# Mutating a minibinder against a Leptospira DUF5615 domain-containing protein

Target sequence: MQVKILADENVDFRIIQKLRESGFTVQSVLEDFRSYGDFEILQIAKKSNSILLTLDKDFGEWVFAHKEDPIGIVLLRYHPKEFQEITNTLFKFLDQHGAKLYGKFAVLTVSKVRVREIHL

Starting minibinder: QKKVNEKSFKKEFSQFEDFMEQTRDEFEEEHGLNNPVVEEPPEVTLLFEKEYEEFKSQAIGMTLKEAKKLFKKHLKKFKKKLIKLLKELAQ

Co-folded model of the target and the binder:
């Protein structure tokens, strides 16, 4: 079963489109939760059992500091010229590891993915 | 005159995490560790968190100039500890 994804407001909509075309269930903060703050977005991801997809490093700091209920977070780090590469990396990573991401914080670059446990 | 607080600490010393990432990336490159998906060993995360909080607790209340001097010393000690840990984990 494919994981559910909540895409933060900073995620390029083309990435959202490509994920949806590949069969992922993706909900967009810009489409549905535009006025919500970071804490509320985390609660939505938790309640819907969604992996939070974001470019905002601050989500990681908040989650590690509070160590609340397990959620999965995927942080994208890429330059605009790397759009195709990061999109391909993200698709492969979610397809191979998505179901195992709850409680984990993954940082994706075009060359490497690093996964950390949130509840240490 | 100006004292480091929680807000200025985050702004002025955000590169601590970048330093850890760079050190780790260089170690992996030097040792041929080319796995495209790496699960961070908990020991590495715990070392970073411990050293980050230790530096932060010492830097709060210092002038920025004093905190930057401490930061350089702290990074040097952290790098040694991180490299030692990475070598132990690679065995």
């Amino acid at each position: 079963m494919q994981v559910k994804i909540l895409a933060d407001e900073n995620v390029d909509f083309r990435i959202i489109q490509k994920l949806r075309e590949s069969g992922f269930t993706v909900q967009s903060v810009l489409e549905d939760f535009r006025s919500y703050g970071d804490f509320e977005i985390l609660q939505i991801a938790k309640k819907s059992n969604s992996i939070l997809l974001t470019l905002d490093k601050d989500f990681g700091e908040w989650v590690f500091a509070h160590k609340e209920d397990p959620i999965g977070i995927v942080l994208l780090r890429y330059h605009p010229k790397e759009f195709q590469e990061i999109t391909n990396t993200l698709f492969k990573f979610l397809d191979q590891h998505g179901a195992k991401l709850y409680g984990k914080f993954a940082v994706l670059t075009v060359s490497k993915v690093r996964v950390r446990e949130i509840h240490l | 005159q100006k004292k480091v607080n929680e807000k200025s600490f985050k702004k002025e010393f955000s590169q601590f995490e970048d330093f850890m990432e760079q050190t780790r990336d260089e170690f992996e490159e030097e040792h041929g560790l080319n796995n495209p998906v790496v699960e961070e060993p908990p020991e590495v995360t715990l070392l970073f968190e411990k050293e980050y909080e230790e530096f932060k607790s010492q830097a709060i209340g210092m002038t920025l100039k004093e905190a930057k001097k401490l930061f350089k010393k702290h990074l040097k000690k952290f790098k040694k500890k991180l490299i030692k840990l990475l070598k132990e984990l690679a065995q």

All structures and binding effects described here were computed rather than measured, and they may be mistaken.

## The binder's strand and the loop before it

The first mutant combined D25W, V37F and E39V. The binder's Asp25 and Glu39 formed salt bridges with the target's Arg114 and Lys104, respectively, while its Val37 lay against target Val113. The mutant underperformed badly in silico, and the starting design remained the parent. No reliable binding mode emerged, perhaps because two charge pairs were removed just as bulky aromatic rings were added.

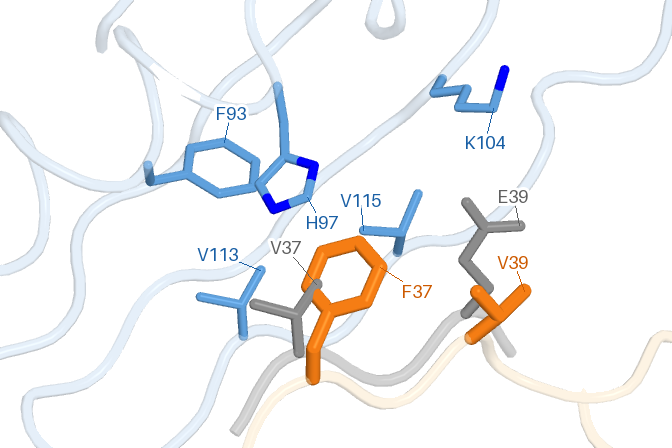
V37F and E39V (old side chains gray, new ones orange) with target Phe93, His97, Lys104, Val113 and Val115 (blue). Here and below, any dashes link polar atoms that lie close in one sampled model; the text counts only contacts that most of the models share.

Next came P36K with E53F. The binder's Pro36 made a backbone hydrogen bond with target Val113, and its Glu53, in helix 2, had no lasting contact. The pair was predicted to stabilize the complex and was carried forward. Lys36 kept the backbone bond, leaned on target Ser111 and Lys112, and hydrogen-bonded to the backbone of Val110. Phe53 found no steady partner, but its neighbor Tyr52 gained a hydrogen bond to target Glu61, so either mutation could have contributed.

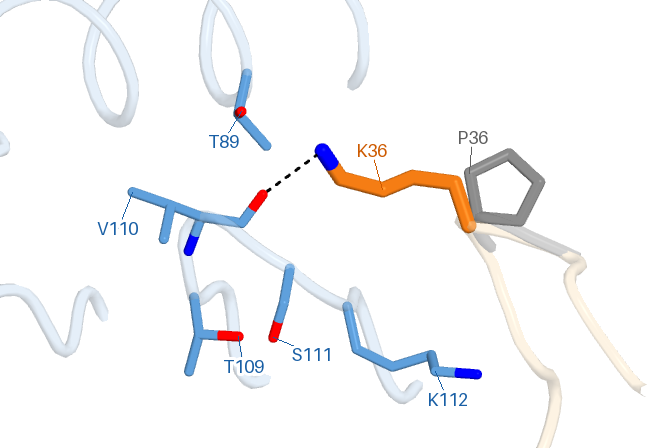
P36K beside target Thr89 and the Thr109 to Lys112 loop.

## The faces of helices 1 and 2

E21Y replaced a helix 1 glutamate that paired with target Arg77. The computed effect was essentially neutral. The tyrosine rested against target Val107 and Arg114, while the bridge from binder Glu39 to target Lys104 disappeared. New packing apparently just balanced the lost charge pairs.

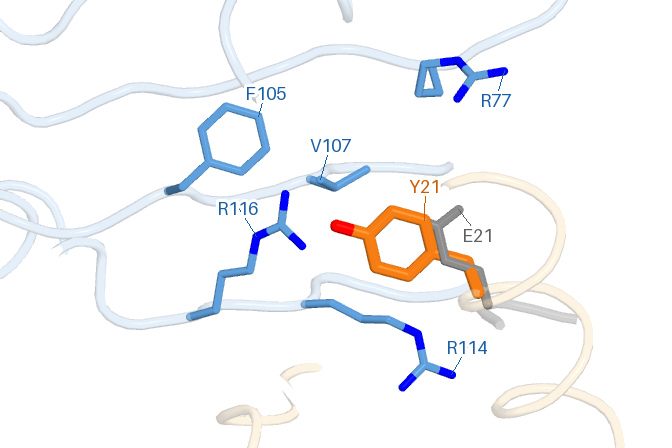
E21Y among target Arg77, Phe105, Val107, Arg114 and Arg116.

E17K and P42N altered a glutamate bridged to target Arg116 and a proline touching target Leu120. This mutant was level with the parent in silico and was not kept. Lys17 only grazed target Glu61, and Asn42 made no lasting contact. Shifts elsewhere, including a new bridge from binder Lys10 to target Asp58, may have compensated.

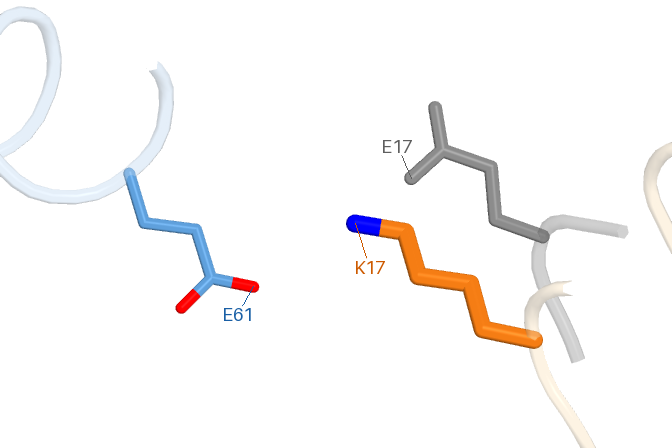
E17K near target Glu61, with the old binder superimposed on the new pose.

E21Y then returned alongside E49L and K81R. In the parent, Glu21 paired with target Arg77 and Glu49 with target Lys67, while Lys81 in helix 3 had no regular partner. The combination was computed to be strongly favorable and became the parent. Tyr21 covered target Val107 and Arg114 and hydrogen-bonded to Arg116, Leu49 settled on target Phe64, and Arg81 stayed unengaged. The binder's Phe13 also closed onto target Gly60 and Glu61, and its Ser14 onto Lys57. Since E21Y alone had been neutral, the gain seemed to need its companions, plausibly through a nonpolar patch around target Phe64, though neither was tested separately.

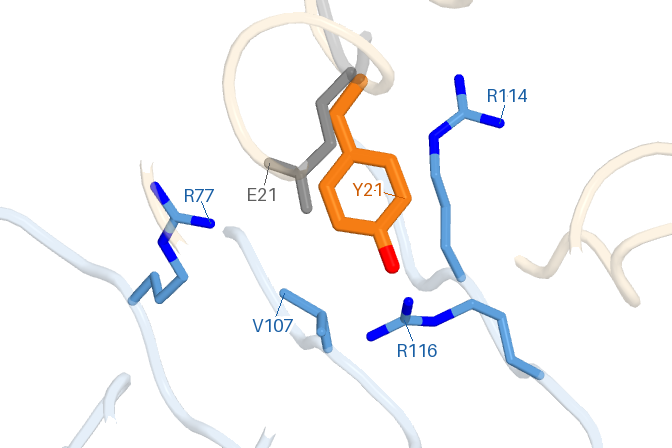
E21Y with target Arg77, Val107, Arg114 and Arg116.

E17A, D18R and T45F changed two acids, now bridged to target Arg116 and Arg77, and a threonine resting on target Leu120. Together they were predicted to destabilize the complex severely. Phe45 reached both Arg116 and Leu120 on the target, but Ala17 lost contact and Arg18 sat near target Lys57. Stripping two acids from a basic surface and adding a repulsion probably outweighed the extra packing.

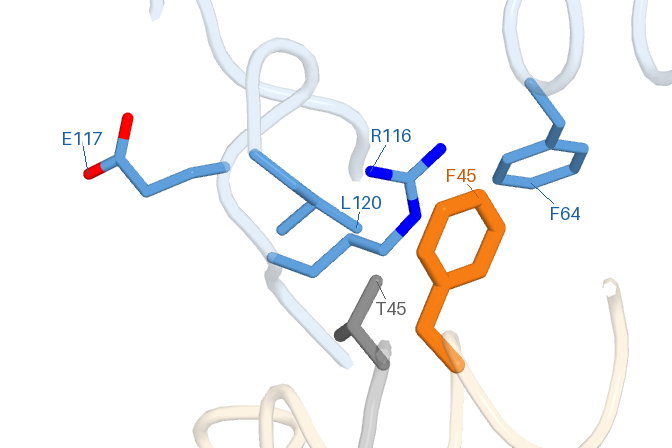
T45F with target Phe64, Arg116, Glu117 and Leu120.

## The loops flanking the strand

K36E reversed the charge of the lysine lying along the target's Val110 to Val113. Predicted stability hardly moved, and the parent was retained. Glu36 gave up the loop contacts for a salt bridge with target Lys92, while keeping the backbone bond to Val113. Lysine was evidently not the only workable side chain here.

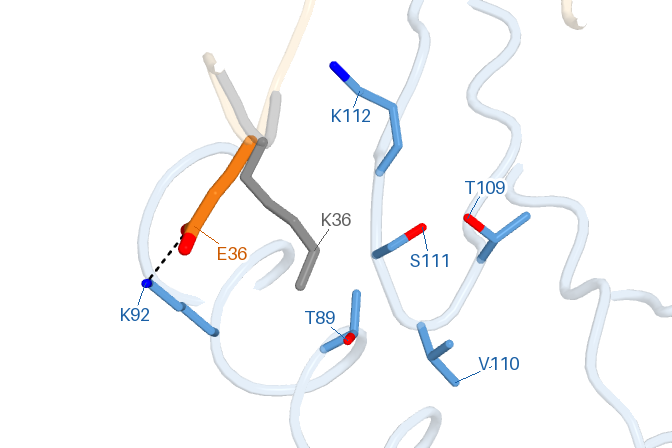
K36E with target Thr89, Lys92 and the Thr109 to Lys112 loop.

K36D changed the same lysine, this time with E40G, at a glutamate that lay against target Arg116 and shared a backbone hydrogen bond with Val115. In silico, this mutant underperformed by a wide margin. The binder adopted another pose, with Asp36 disengaged and the Gly40 backbone bonded to target Thr109. Glycine's flexibility may have loosened the strand pairing.

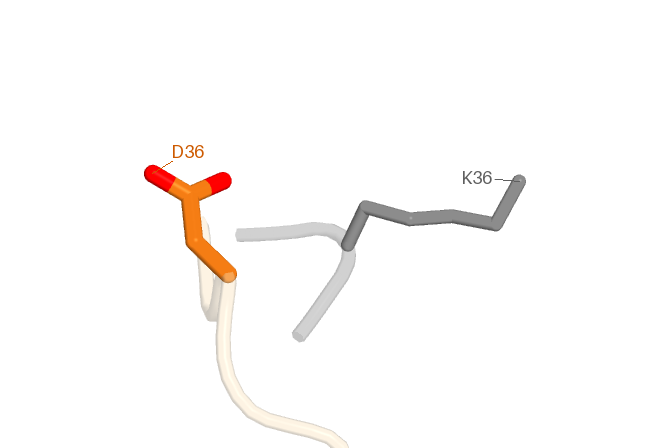
K36D, with the old binder superimposed on the new pose and no target residue close enough to draw.

E40V changed only that glutamate, the partner of target Val115 and Arg116. It was computed to be highly unfavorable, and the binder could no longer be placed with confidence. Valine can make the same backbone bond, so the side chain probably mattered, through its reach or its negative charge beside the target's arginines.

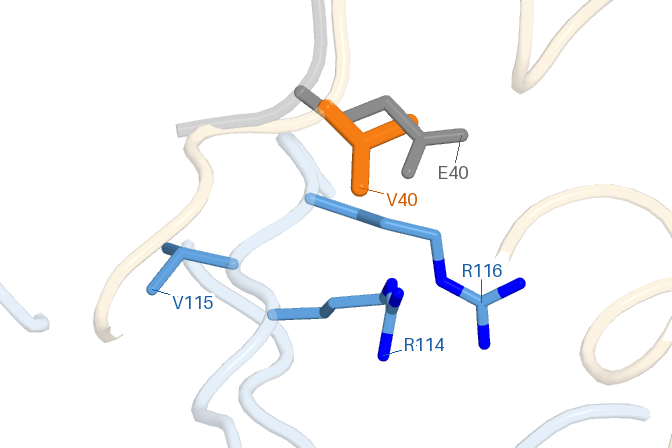
E40V opposite target Arg114, Val115 and Arg116.

## Around the target's Glu61 and Arg114

K10H and Y52R replaced a lysine that only brushed target Asp58 and a tyrosine that both rested on and hydrogen-bonded to target Glu61. A large destabilization was predicted. No dependable pose remained to explain it, but an arginine's potential to pair with that glutamate may have been a poor substitute for an aromatic ring.

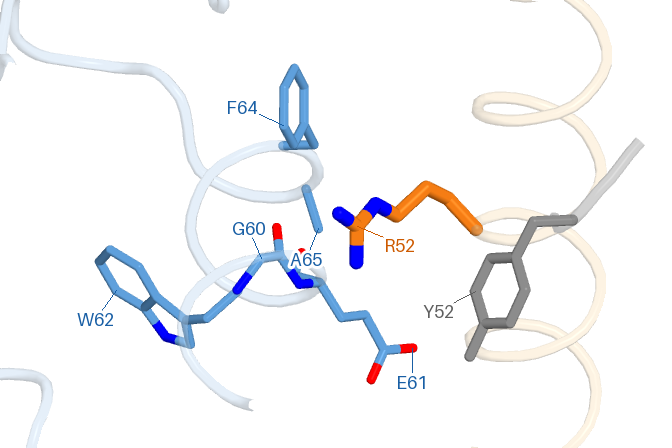
Y52R, superimposed on the parent's pose, with target Gly60, Glu61, Trp62, Phe64 and Ala65.

D25E and E28V altered two helix 1 acids that both bridged to target Arg114, with Glu28 also reaching target Lys112. The mutant heavily underperformed the parent in silico. The pose changed, and neither new residue held a contact. This charge network probably helped position the helix, although the longer acid and the missing one could not be judged separately.

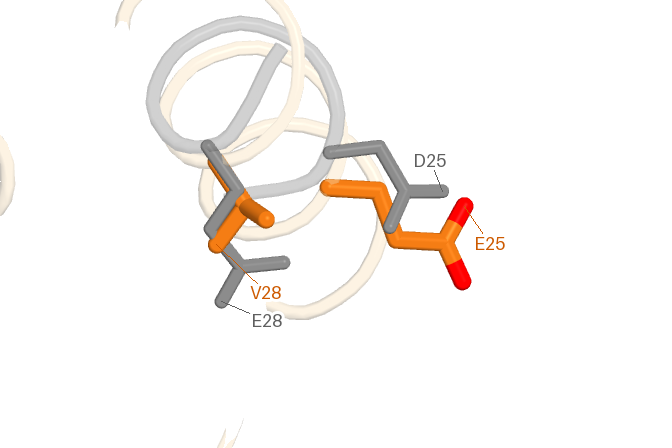
D25E and E28V, with the old binder superimposed on the new pose and no target residue within drawing range.

F13P, V38E and P42Y came together. The binder's Phe13 covered target Gly60, Glu61 and Phe64; its Val38 touched Lys112 and paired through the backbone with Val113 and Val115; its Pro42 skimmed Leu120. The set was computed to be very unfavorable, with no credible pose. Proline could have distorted helix 1, and glutamate suits a strand less well than valine does.

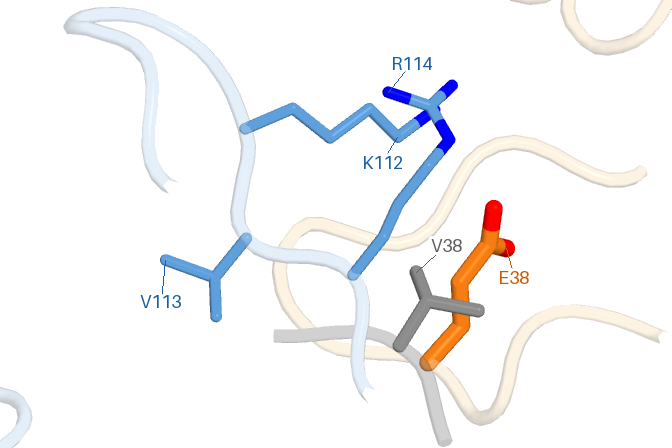
V38E opposite target Lys112, Val113 and Arg114.

Another mutant joined V38E to Y21E and Y52R, changing that strand valine, the tyrosine over target Val107, Arg114 and Arg116, and the tyrosine on target Glu61. It was predicted to destabilize the complex greatly. The binder's placement was again uncertain, plausibly because three packing residues had all become charged.

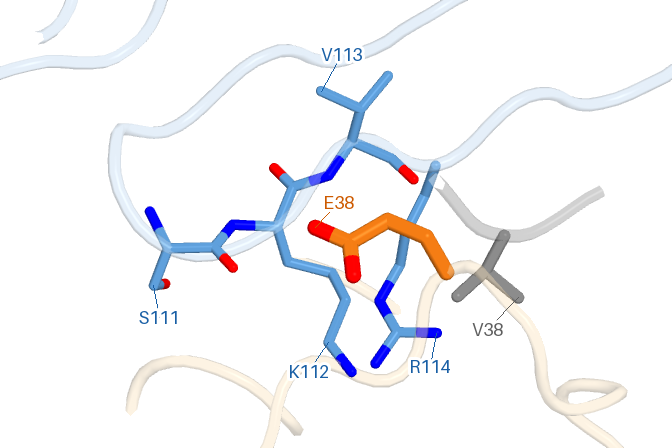
V38E, superimposed on the parent's pose, with target Ser111 to Arg114.

K36D and Y52S shortened the lysine along the target's Val110 to Val113 and the tyrosine on its Glu61. The computed result was strongly unfavorable. Asp36 retained only the backbone bond, Ser52 lost touch with the target, and binder Phe13 lifted off target Gly60 and Glu61. The tyrosine may have supported that neighboring packing, though the aspartate could have shared the blame.

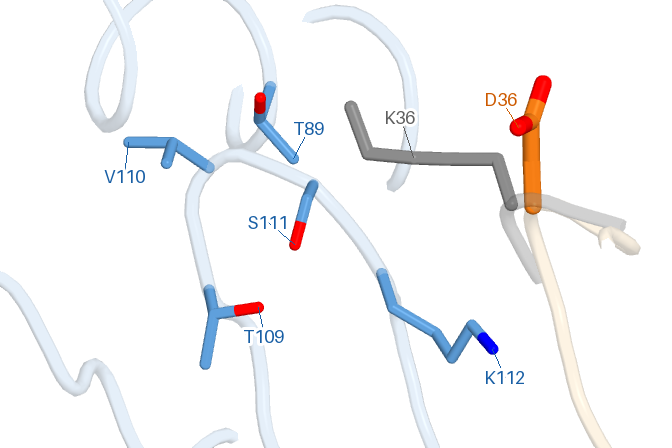
K36D beside target Thr89 and the Thr109 to Lys112 loop.

F13E, on its own, replaced the ring lying over target Gly60, Glu61 and Phe64. It underperformed sharply in silico. Glu13 still touched the target, but brought its charge close to the target's Asp58 and Glu61, and binder Tyr21 lost its hydrogen bond to Arg116. Repulsion in place of aromatic packing was the likely cause.

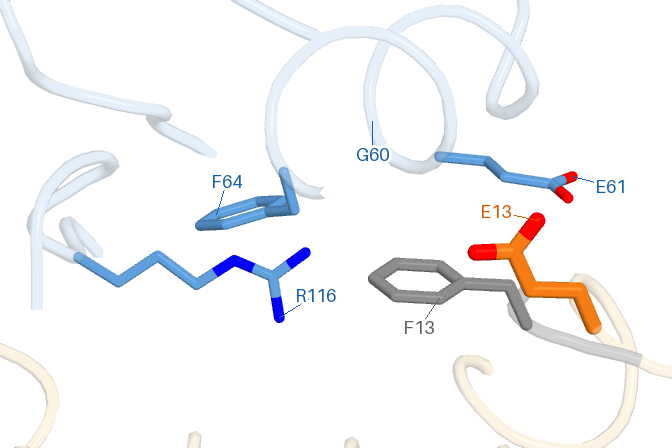
F13E with target Gly60, Glu61, Phe64 and Arg116.

## Across the target's strands

E17M, K36F and V38I put hydrophobic side chains at the acid bridged to target Arg116, the lysine along the target's loop, and the valine paired with its Val113 and Val115. The combination was computed to be unfavorable. Phe36 spread over target Thr89 and Ser111 to Val113, and Ile38 behaved like valine, but Met17 merely grazed target Leu75 and Phe105. The added packing seemingly did not repay the lost salt bridge and the lost hydrogen bond to target Val110.

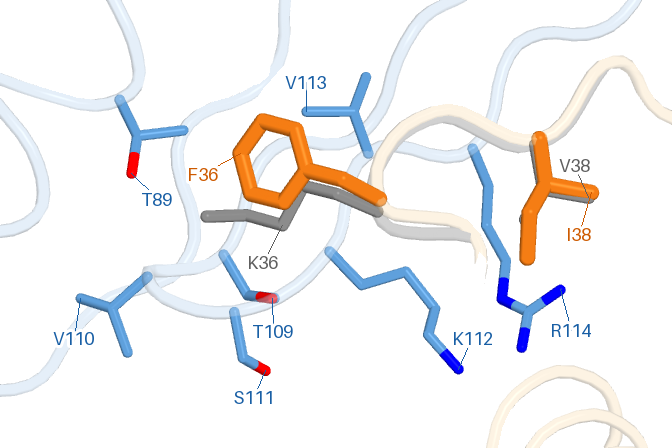
K36F and V38I with target Thr89 and Thr109 to Arg114.

E17Y and Y21Q changed two partners of target Arg116, the glutamate bridged to it and the hydrogen-bonded tyrosine that also covered Val107 and Arg114. The pair was predicted to destabilize the complex markedly. Yet both new residues hydrogen-bonded to that same Arg116, with Tyr17 also lying on target Phe105 and Val107, and Gln21 on Arg114. The contacts did not readily explain so large a loss.

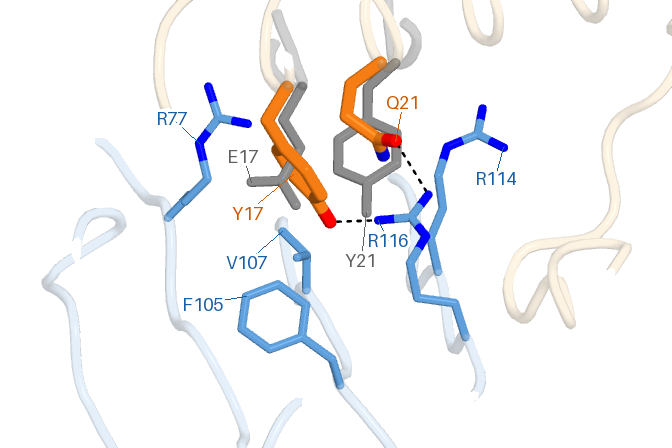
E17Y and Y21Q with target Arg77, Phe105, Val107, Arg114 and Arg116.

R24E, N35K and K36P changed an arginine pressed against target Arg114, an asparagine whose backbone bonded to target Lys112, and the lysine along the target's loop. This mutant underperformed in silico. Glu24 did form a salt bridge with Arg114, but Lys35 scarcely reached Lys112, Pro36 kept only its backbone bond, and binder Phe13 left target Gly60 and Glu61. These losses may have masked any benefit at position 24.

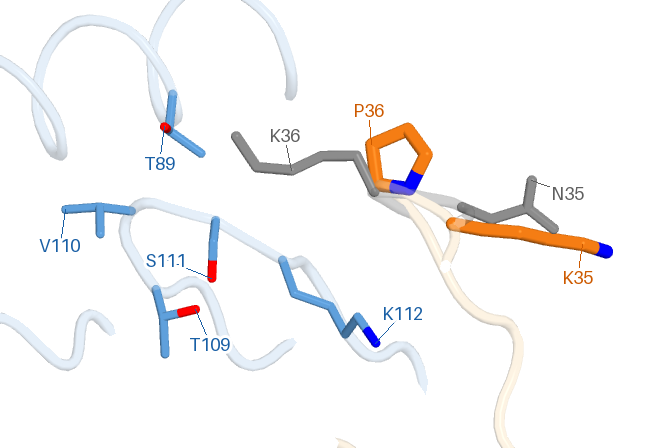
N35K and K36P beside target Thr89 and the Thr109 to Lys112 loop.

R24M changed only the arginine that sat against the like charge of target Arg114. The mutant outperformed the parent in silico and replaced it. Met24 preserved the packing, and the binder's Glu40 gained a salt bridge to target Arg116, on which its Thr45 and Phe48 now also rested. A long neutral side chain presumably kept the useful contact while removing the repulsion.

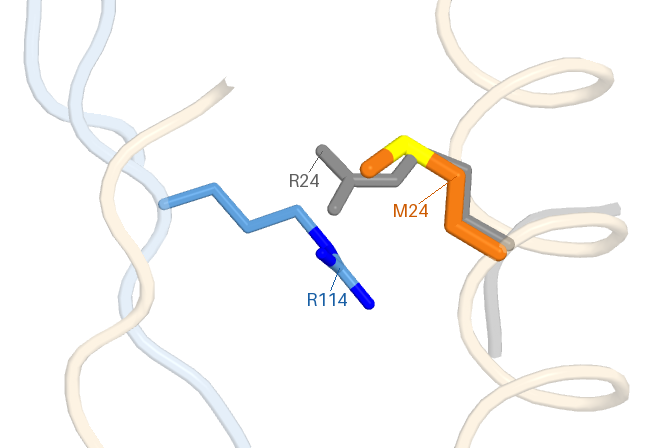
R24M against target Arg114.

## The whole interface

The best design carried E21Y, R24M, P36K, E49L, E53F and K81R, and it far outperformed the starting design in silico, with a confidently predicted interface.

Final sequence: QKKVNEKSFKKEFSQFEDFMYQTMDEFEEEHGLNNKVVEEPPEVTLLFLKEYFEFKSQAIGMTLKEAKKLFKKHLKKFKKRLIKLLKELAQ

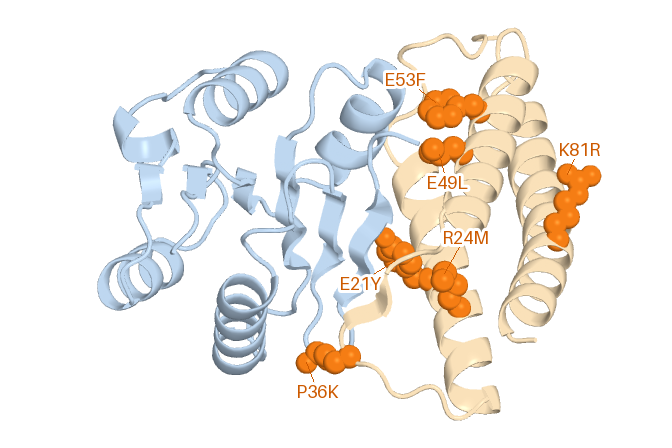
The final complex, with the target pale blue, the binder pale orange and side chains changed from the start as orange spheres.

The predictions favored a binder whose backbone, at positions 36, 38 and 40, paired with the target's Val113 and Val115. Position 36 accepted lysine or glutamate, whereas position 40 did best as glutamate. Around this pairing, the target's Arg77, Lys112, Arg114 and Arg116 were met by binder acids at 17, 18, 25, 28 and 40, although the one at 17 was dispensable in one mutant. Tyrosine at 21 and neutral methionine at 24 supplied packing against the same basic face.

The target's helix around Glu61 and Phe64 favored aromatic and nonpolar partners, namely the binder's Phe13, Leu49 and hydrogen-bonding Tyr52. The clearest things to avoid were an acid at binder position 13, valine at 40 and a positive charge at 24. Combined mutants also argued, less directly, against removing either tyrosine or trading several salt bridges for hydrophobic bulk.